Client: My target is the Arabidopsis SURP domain protein SWAP1: LPADVAMELNGVLGNLNGTKESIKSAKIWFMQRSPFAPALAEALRDRVFAMDDSDRQMHIVYLANDILFDSLQRRTNLHEFDNEALAFRPILGSMLGRIYHFPQNKEENQSRLEKILQFWASKEVFDQDTISSLEKEMKSGP

My starting antibody Fv, numbered sequentially along each chain, is: VH: QVQLQESGPGLVKPSQTLSLTCTVSGYSFTDYYIHWVRQAPGQGLEWMGSINPSGGYTSYNQKFKDRLTISKDTSKNQVVLTMTNMDPVDTATYYCARDLYFGQYYFDYWGHGTLVTVSS VL: DIVMTQTPLSLPVTPGEPASISCRASQSVSSYLAWYQQKPGQAPRLLIYDASNRATGIPPRFSGSGYGTDFTLTINNIESEDAAYYFCQQYDNWPYTFGEGTKVEIK

Modelled complex:
Amino acid sequence: LPADVAMELNGVLGNLNGTKESIKSAKIWFMQRSPFAPALAEALRDRVFAMDDSDRQMHIVYLANDILFDSLQRRTNLHEFDNEALAFRPILGSMLGRIYHFPQNKEENQSRLEKILQFWASKEVFDQDTISSLEKEMKSGP
Amino acid sequence: QVQLQESGPGLVKPSQTLSLTCTVSGYSFTDYYIHWVRQAPGQGLEWMGSINPSGGYTSYNQKFKDRLTISKDTSKNQVVLTMTNMDPVDTATYYCARDLYFGQYYFDYWGHGTLVTVSS
Amino acid sequence: DIVMTQTPLSLPVTPGEPASISCRASQSVSSYLAWYQQKPGQAPRLLIYDASNRATGIPPRFSGSGYGTDFTLTINNIESEDAAYYFCQQYDNWPYTFGEGTKVEIK
Repeated sequence: LPADVAMELNGVLGNLNGTKESIKSAKIWFMQRSPFAPALAEALRDRVFAMDDSDRQMHIVYLANDILFDSLQRRTNLHEFDNEALAFRPILGSMLGRIYHFPQNKEENQSRLEKILQFWASKEVFDQDTISSLEKEMKSGP
Repeated sequence: QVQLQESGPGLVKPSQTLSLTCTVSGYSFTDYYIHWVRQAPGQGLEWMGSINPSGGYTSYNQKFKDRLTISKDTSKNQVVLTMTNMDPVDTATYYCARDLYFGQYYFDYWGHGTLVTVSS
Repeated sequence: DIVMTQTPLSLPVTPGEPASISCRASQSVSSYLAWYQQKPGQAPRLLIYDASNRATGIPPRFSGSGYGTDFTLTINNIESEDAAYYFCQQYDNWPYTFGEGTKVEIK
């Protein structure tokens, strides 16, 4: 990940909060850097692990959700994952698992994460086998 | 049976502060953003601002940011609009509306609105 | 702010016939466009989201189309209960903005 892109990401995440405006602004920034999507997705997962506040962790999940819906609308082959879906698939299980098992707001966040997975299934962001795998990965944490 | 219900005074004098309450039921309060939208008589709709009731984060239309505050009371399933220095041009029907916390940017349920008249 | 322009502002219709309402954005809003119906004394009702998807419970005579700057709401086989105020809303950028609305009246 180039140093200038990494520095910009830190600024974007520093401005991220629970407003839809901030989440959409961060999504626009991310989508403009689509060639870096795998490294950026890993950085988002790593930021979730470093956070001690489940509200802020959930903001990053909502950012991931916005990115996945923007990229879904650009998908040229409905039977293949788009660039951002491919970039996020390997890190989503551990990212969601970190939040799923985090003690702050645990029951509420567990419900929200299960709803998000079902939402992704219903919109075909990922196929059902992938959703089932993500759910298993999310729940299997410590 | 999602319901949103606005309540508050129907009449406010110029320069006074308006306080409106949106009370919600039929769903989990913290799952949905609440927005305030107003409609002056014979005019179009104007988005005022929103709140994320999970963390209390707010966004405001720049037009109103100096006099508008949106807040919440989770124990009562309520969102409160407070607007200072009311003027007769602020006469409108005020609606609360919800959008889904993720993957949805439109308003699936609205309250019935409450008319606020600003006059001496 | 993104300006949403609706035409026509008033639309007299005959039951059983189609009607169309246009909404034009001052810049591209992609597909982030919703349509609402509002009857006198009632809350607005979501008809169409993401430009073309009908909301739950909306009859198939309502359809939406468009992308970018030009959008259309079509009501096929107008019924007397469709007399209402209709408006579009963009949600691509803040602040959210609305069209001026179209009053649909039965002739």

Where does it sit?

Consultant: Across the target's Asn17 to Thr19 loop and helices bearing Lys20, Tyr62 and Arg112. Every structure and binding effect here is computed, not measured. Residues without a heavy-chain or light-chain label are the target's.

Client: Round one changes heavy-chain asparagine 52 and tyrosine 57 to aspartate. The asparagine hydrogen-bonds to Gly18's backbone; the tyrosine touches Asn17, Gly18 and His59. Keep, cut, or indifferent?

Consultant: Keep; predicted binding improves greatly, making this the incumbent, the design to build on. Heavy-chain Asp57 takes over the Gly18 hydrogen bond, while heavy-chain Asp52 only grazes the target. A smaller polar residue may suit this loop better than tyrosine, but neither mutation is isolated.

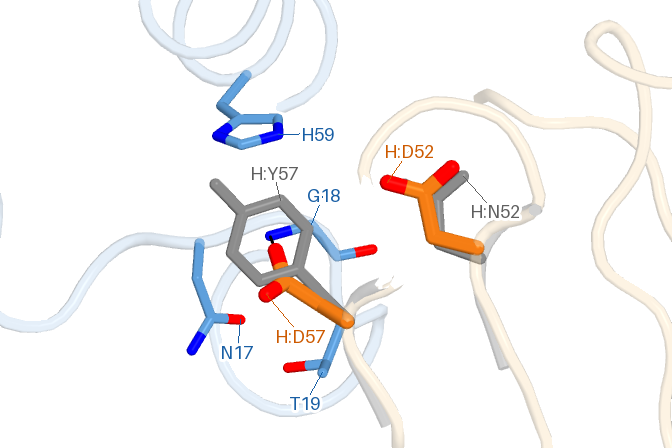
Heavy-chain asparagine 52 and tyrosine 57 to aspartate near Gly18, with old side chains gray, new ones orange and target residues blue. In every panel, a dashed line is a polar contact in that particular model; the text follows the consensus of the predictions, so the two can differ.

Client: Heavy-chain Ser54 hydrogen-bonds to Arg112; heavy-chain Ser59 contacts Thr19 and Glu21. Do serine 54 to tryptophan and serine 59 to histidine destabilize the association?

Consultant: Yes, the modelled association becomes far less stable. Tryptophan lies against Glu108 and Arg112, histidine keeps Glu21 but loses Thr19, and heavy-chain Asp57 loses Gly18. Added bulk may unsettle the loop contacts.

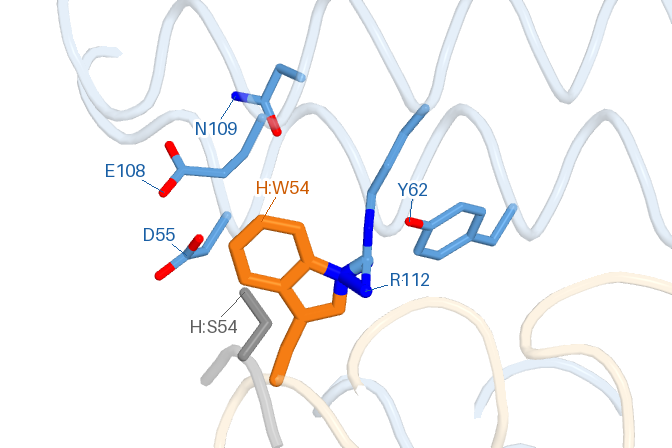
Heavy-chain serine 54 to tryptophan, near Glu108 and Arg112.

Client: Next come heavy-chain aspartate 57 to tyrosine and glutamine 104 to glutamate. The originals hydrogen-bond to Gly18 and Lys20, respectively. Which way does binding move?

Consultant: Slightly downward, by prediction. Glutamate's backbone keeps the Lys20 bond; tyrosine regains His59 but lacks the Gly18 bond. Either mutation could be responsible.

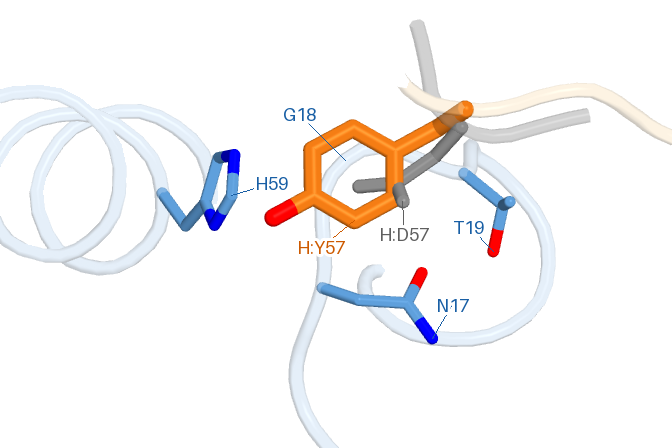
Heavy-chain aspartate 57 to tyrosine, near Gly18 and His59.

Client: What is the net effect of heavy-chain serine 54 to arginine, replacing that hydrogen-bond partner of Arg112?

Consultant: A predicted gain, and a new incumbent. Arginine forms salt bridges with Asp55 and Glu108 and hydrogen-bonds to Asn109. Reaching this acidic patch probably outweighs repulsion from nearby Arg112.

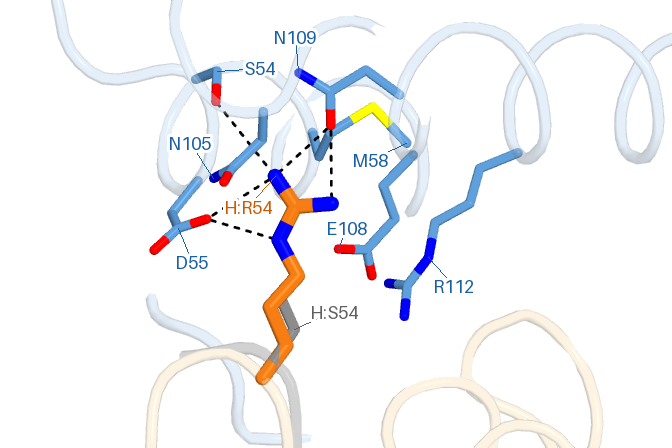
Heavy-chain serine 54 to arginine, near Asp55, Glu108 and Asn109.

Client: Heavy-chain Phe102 rests against Tyr62, Asn65, Ile116 and Phe119. How would phenylalanine 102 to isoleucine change engagement?

Consultant: Computed engagement is about unchanged, so the incumbent stays. Isoleucine loses only Phe119, and heavy-chain Tyr101 picks up Ile116. Either hydrophobic side chain seems adequate.

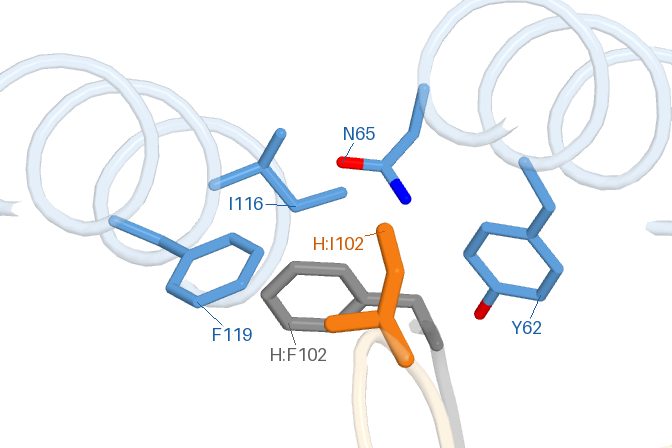
Heavy-chain phenylalanine 102 to isoleucine, near Tyr62, Ile116 and Phe119.

Client: Take heavy-chain serine 28 to aspartate with light-chain tryptophan 94 to phenylalanine. The serine has no lasting contact; the tryptophan touches Lys20, Glu21 and Lys24. Improvement or liability?

Consultant: Neither; the pair is predicted neutral and isn't kept. Aspartate finds no partner, and phenylalanine covers the same three residues, which may explain it.

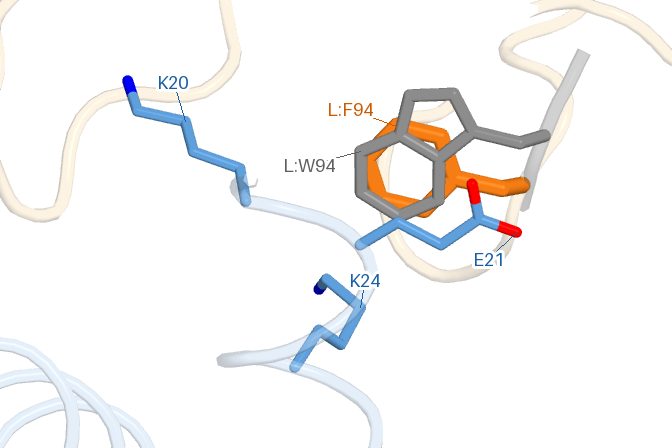
Light-chain tryptophan 94 to phenylalanine, near Lys20, Glu21 and Lys24.

Client: Now heavy-chain serine 28 to aspartate accompanies heavy-chain tyrosine 101 to phenylalanine. That tyrosine touches Tyr62 and Arg112. Your call?

Consultant: Indifferent; predicted binding is flat. Aspartate brushes Lys115 and phenylalanine adds Lys115 and Ile116, but heavy-chain Asp31 loses its Arg112 salt bridge. These may cancel.

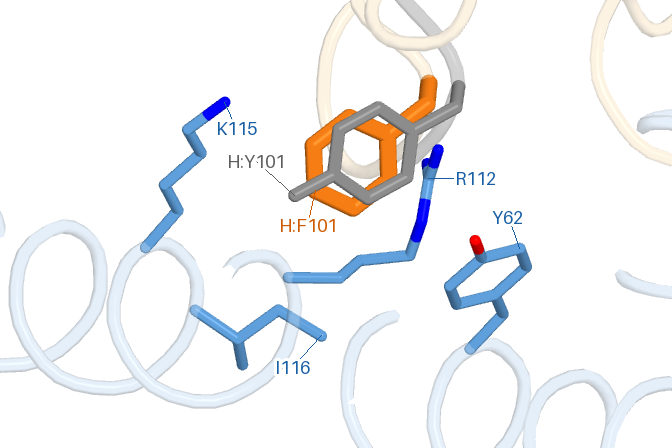
Heavy-chain tyrosine 101 to phenylalanine, near Tyr62 and Arg112.

Client: Light-chain Asp92 holds Lys24 by a salt bridge and a backbone hydrogen bond. Does aspartate 92 to glutamate make the complex less stable?

Consultant: No, expected stability is about the same, and the incumbent stands. Both interactions persist, perhaps because flexible lysine accommodates the longer acid.

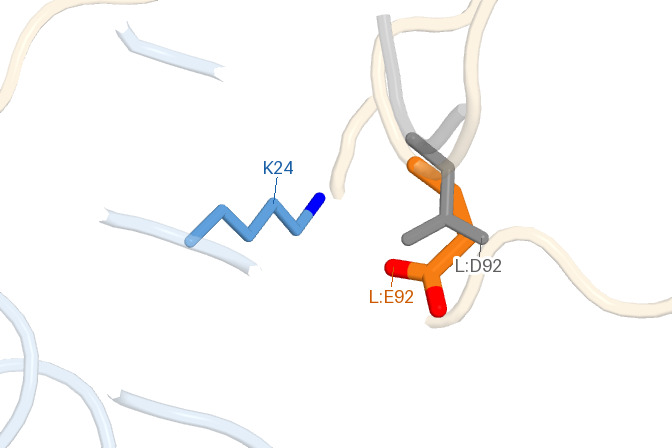
Light-chain aspartate 92 to glutamate, beside Lys24.

Client: Which direction for light-chain tryptophan 94 to phenylalanine alone, replacing the ring against Lys20, Glu21 and Lys24?

Consultant: Slightly upward in the predictions, so it joins the incumbent. Those contacts remain and light-chain Tyr32 gains a hydrogen bond to Asp70, while light-chain Asp92 loses both Lys24 bonds. That trade doesn't clearly explain the gain.

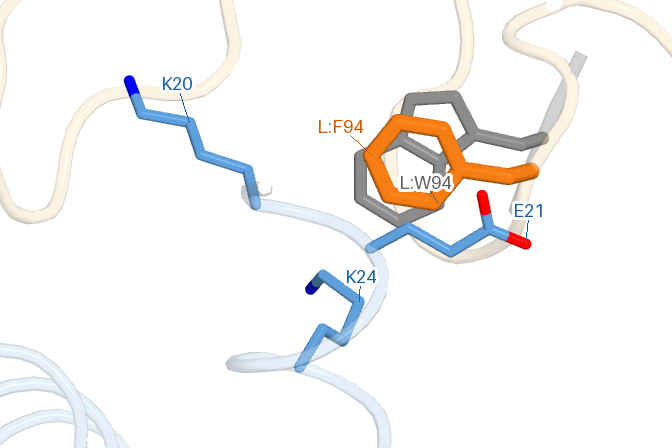
Light-chain tryptophan 94 to phenylalanine, beside Lys20, Glu21 and Lys24.

Client: Heavy-chain Thr30 hydrogen-bonds to Glu108 and Arg112; heavy-chain Tyr101 touches Tyr62 and bonds to Arg112's backbone. What is the net effect of threonine 30 to glutamate with tyrosine 101 to tryptophan?

Consultant: A net loss in computed binding. Glutamate faces Glu108 with a like charge, while tryptophan adds Ile116 but drops the backbone bond. Repulsion, ring size or both may be responsible.

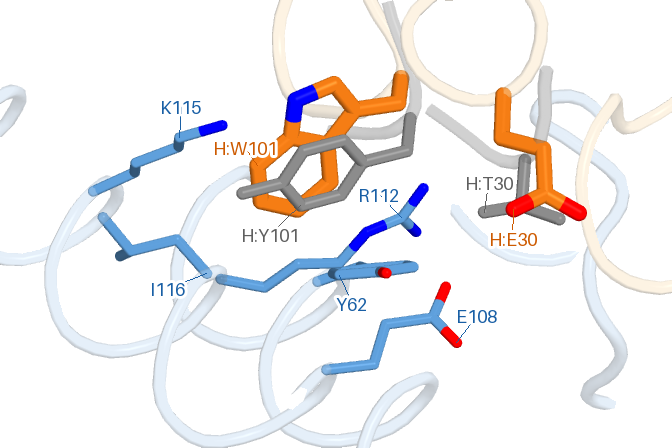
Heavy-chain threonine 30 to glutamate and tyrosine 101 to tryptophan, near Glu108 and Tyr62.

Client: Heavy-chain Arg54 bridges Asp55 and Glu108; heavy-chain Ser59 contacts Thr19 and Glu21. How would arginine 54 to histidine with serine 59 to asparagine alter engagement?

Consultant: Predicted engagement weakens greatly. Histidine hydrogen-bonds to Glu108 and Arg112 without either salt bridge, and asparagine loses Thr19. The missing charge pairing probably matters, though either mutation could contribute.

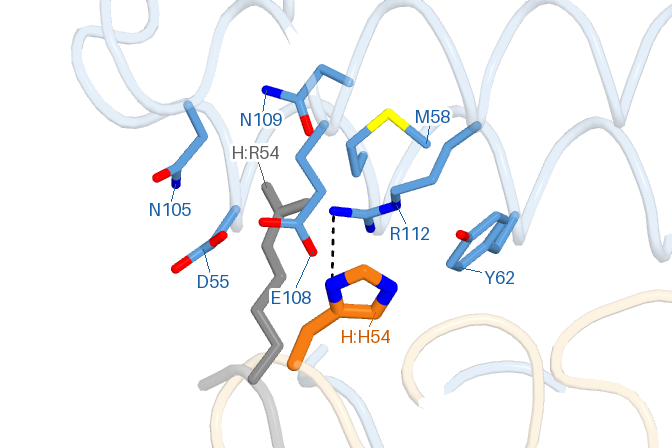
Heavy-chain arginine 54 to histidine, near Asp55, Glu108 and Arg112.

Client: This round combines heavy-chain aspartate 52 to histidine, aspartate 57 to glutamine and glutamine 104 to glutamate. The originals respectively graze Gly18, bond to Gly18 and bond to Lys20. Help or liability?

Consultant: A large predicted liability. Histidine takes the Gly18 bond, glutamine shifts to Asn17's backbone and Thr19, and glutamate adds Phe119. Histidine may crowd the loop, but the contacts don't settle it.

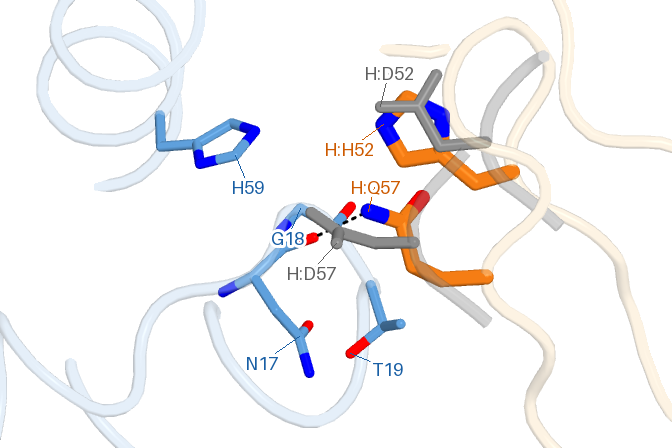
Heavy-chain aspartate 52 to histidine and aspartate 57 to glutamine, near Asn17, Gly18 and Thr19.

Client: Consider heavy-chain aspartate 52 to asparagine, aspartate 57 to glutamine and tyrosine 101 to phenylalanine. The aspartates sit by Gly18, the tyrosine against Tyr62 and Arg112. Keep, cut, or indifferent?

Consultant: Indifferent; modelled binding is level, so the incumbent remains. Asparagine supplies the Gly18 bond, glutamine touches Asn17 and Gly18, and phenylalanine adds Lys115. The loop apparently doesn't require negative charge.

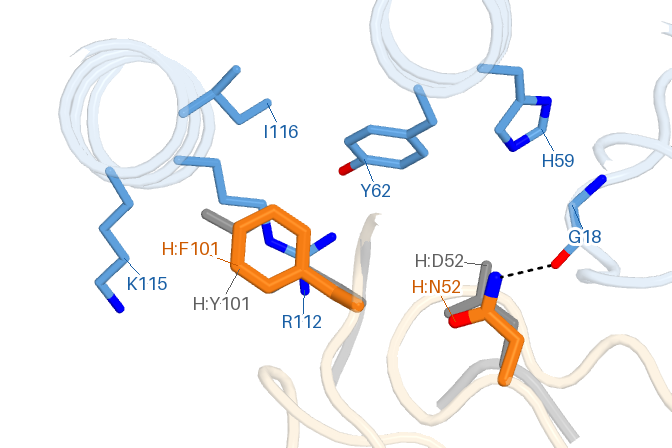
Heavy-chain aspartate 52 to asparagine and tyrosine 101 to phenylalanine, near Gly18 and Tyr62.

Client: And heavy-chain aspartate 52 to asparagine, tyrosine 101 to tryptophan and glutamine 104 to glutamate, replacing neighbours of Gly18, Tyr62 and Lys20? Is the association less stable?

Consultant: Yes, predicted stability falls. Asparagine bonds to Gly18, tryptophan adds Lys115 and Ile116 but loses the Arg112 backbone bond, and glutamate meets Phe119. The larger ring, or a charge beside that nonpolar residue, may be costly.

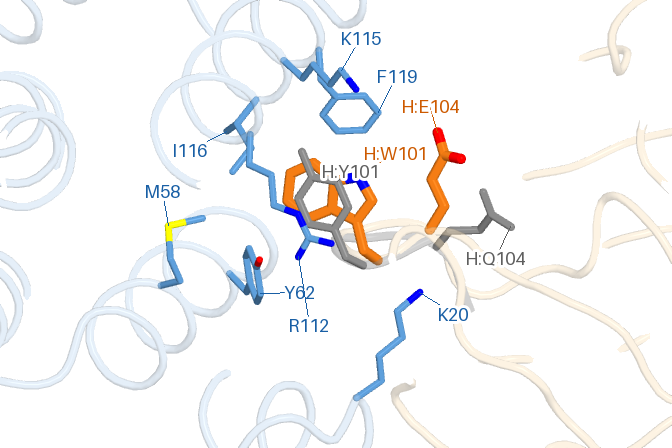
Heavy-chain tyrosine 101 to tryptophan and glutamine 104 to glutamate, near Tyr62, Lys20 and Phe119.

Client: Which design comes out best?

Consultant: The incumbent from round nine: VH: QVQLQESGPGLVKPSQTLSLTCTVSGYSFTDYYIHWVRQAPGQGLEWMGSIDPRGGDTSYNQKFKDRLTISKDTSKNQVVLTMTNMDPVDTATYYCARDLYFGQYYFDYWGHGTLVTVSS VL: DIVMTQTPLSLPVTPGEPASISCRASQSVSSYLAWYQQKPGQAPRLLIYDASNRATGIPPRFSGSGYGTDFTLTINNIESEDAAYYFCQQYDNFPYTFGEGTKVEIK

It carries heavy-chain Asp52, Arg54 and Asp57 with light-chain Phe94. It is predicted to bind far better than the start, through a confidently modelled interface.

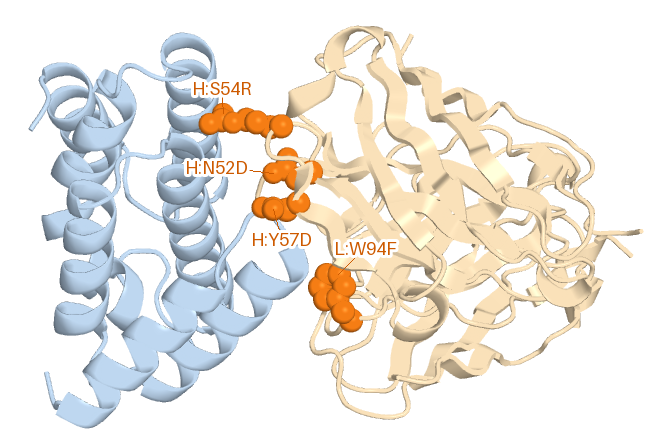
The final complex, with the target pale blue, the binder pale orange and mutated side chains as orange spheres.

Client: So what does this target want?

Consultant: The predictions favor heavy-chain Arg54 reaching Asp55 and Glu108, the clearest single gain. Along the Asn17 to Thr19 loop, they favor modest polar side chains at heavy-chain 52 and 57, with serine retained at heavy-chain 59.

The best model also holds Lys20 with heavy-chain Tyr33 and Asp99 and light-chain Phe94, and pairs heavy-chain Asp31 with Arg112 and Lys115. Around Tyr62, tyrosine or phenylalanine serves at heavy-chain 101, and phenylalanine or isoleucine at heavy-chain 102.

On the heavy chain, they discourage glutamate at 30 or 104, histidine at 52, rings at 54, larger residues at 59 and tryptophan at 101. Each appears only alongside other mutations, so individual blame remains uncertain.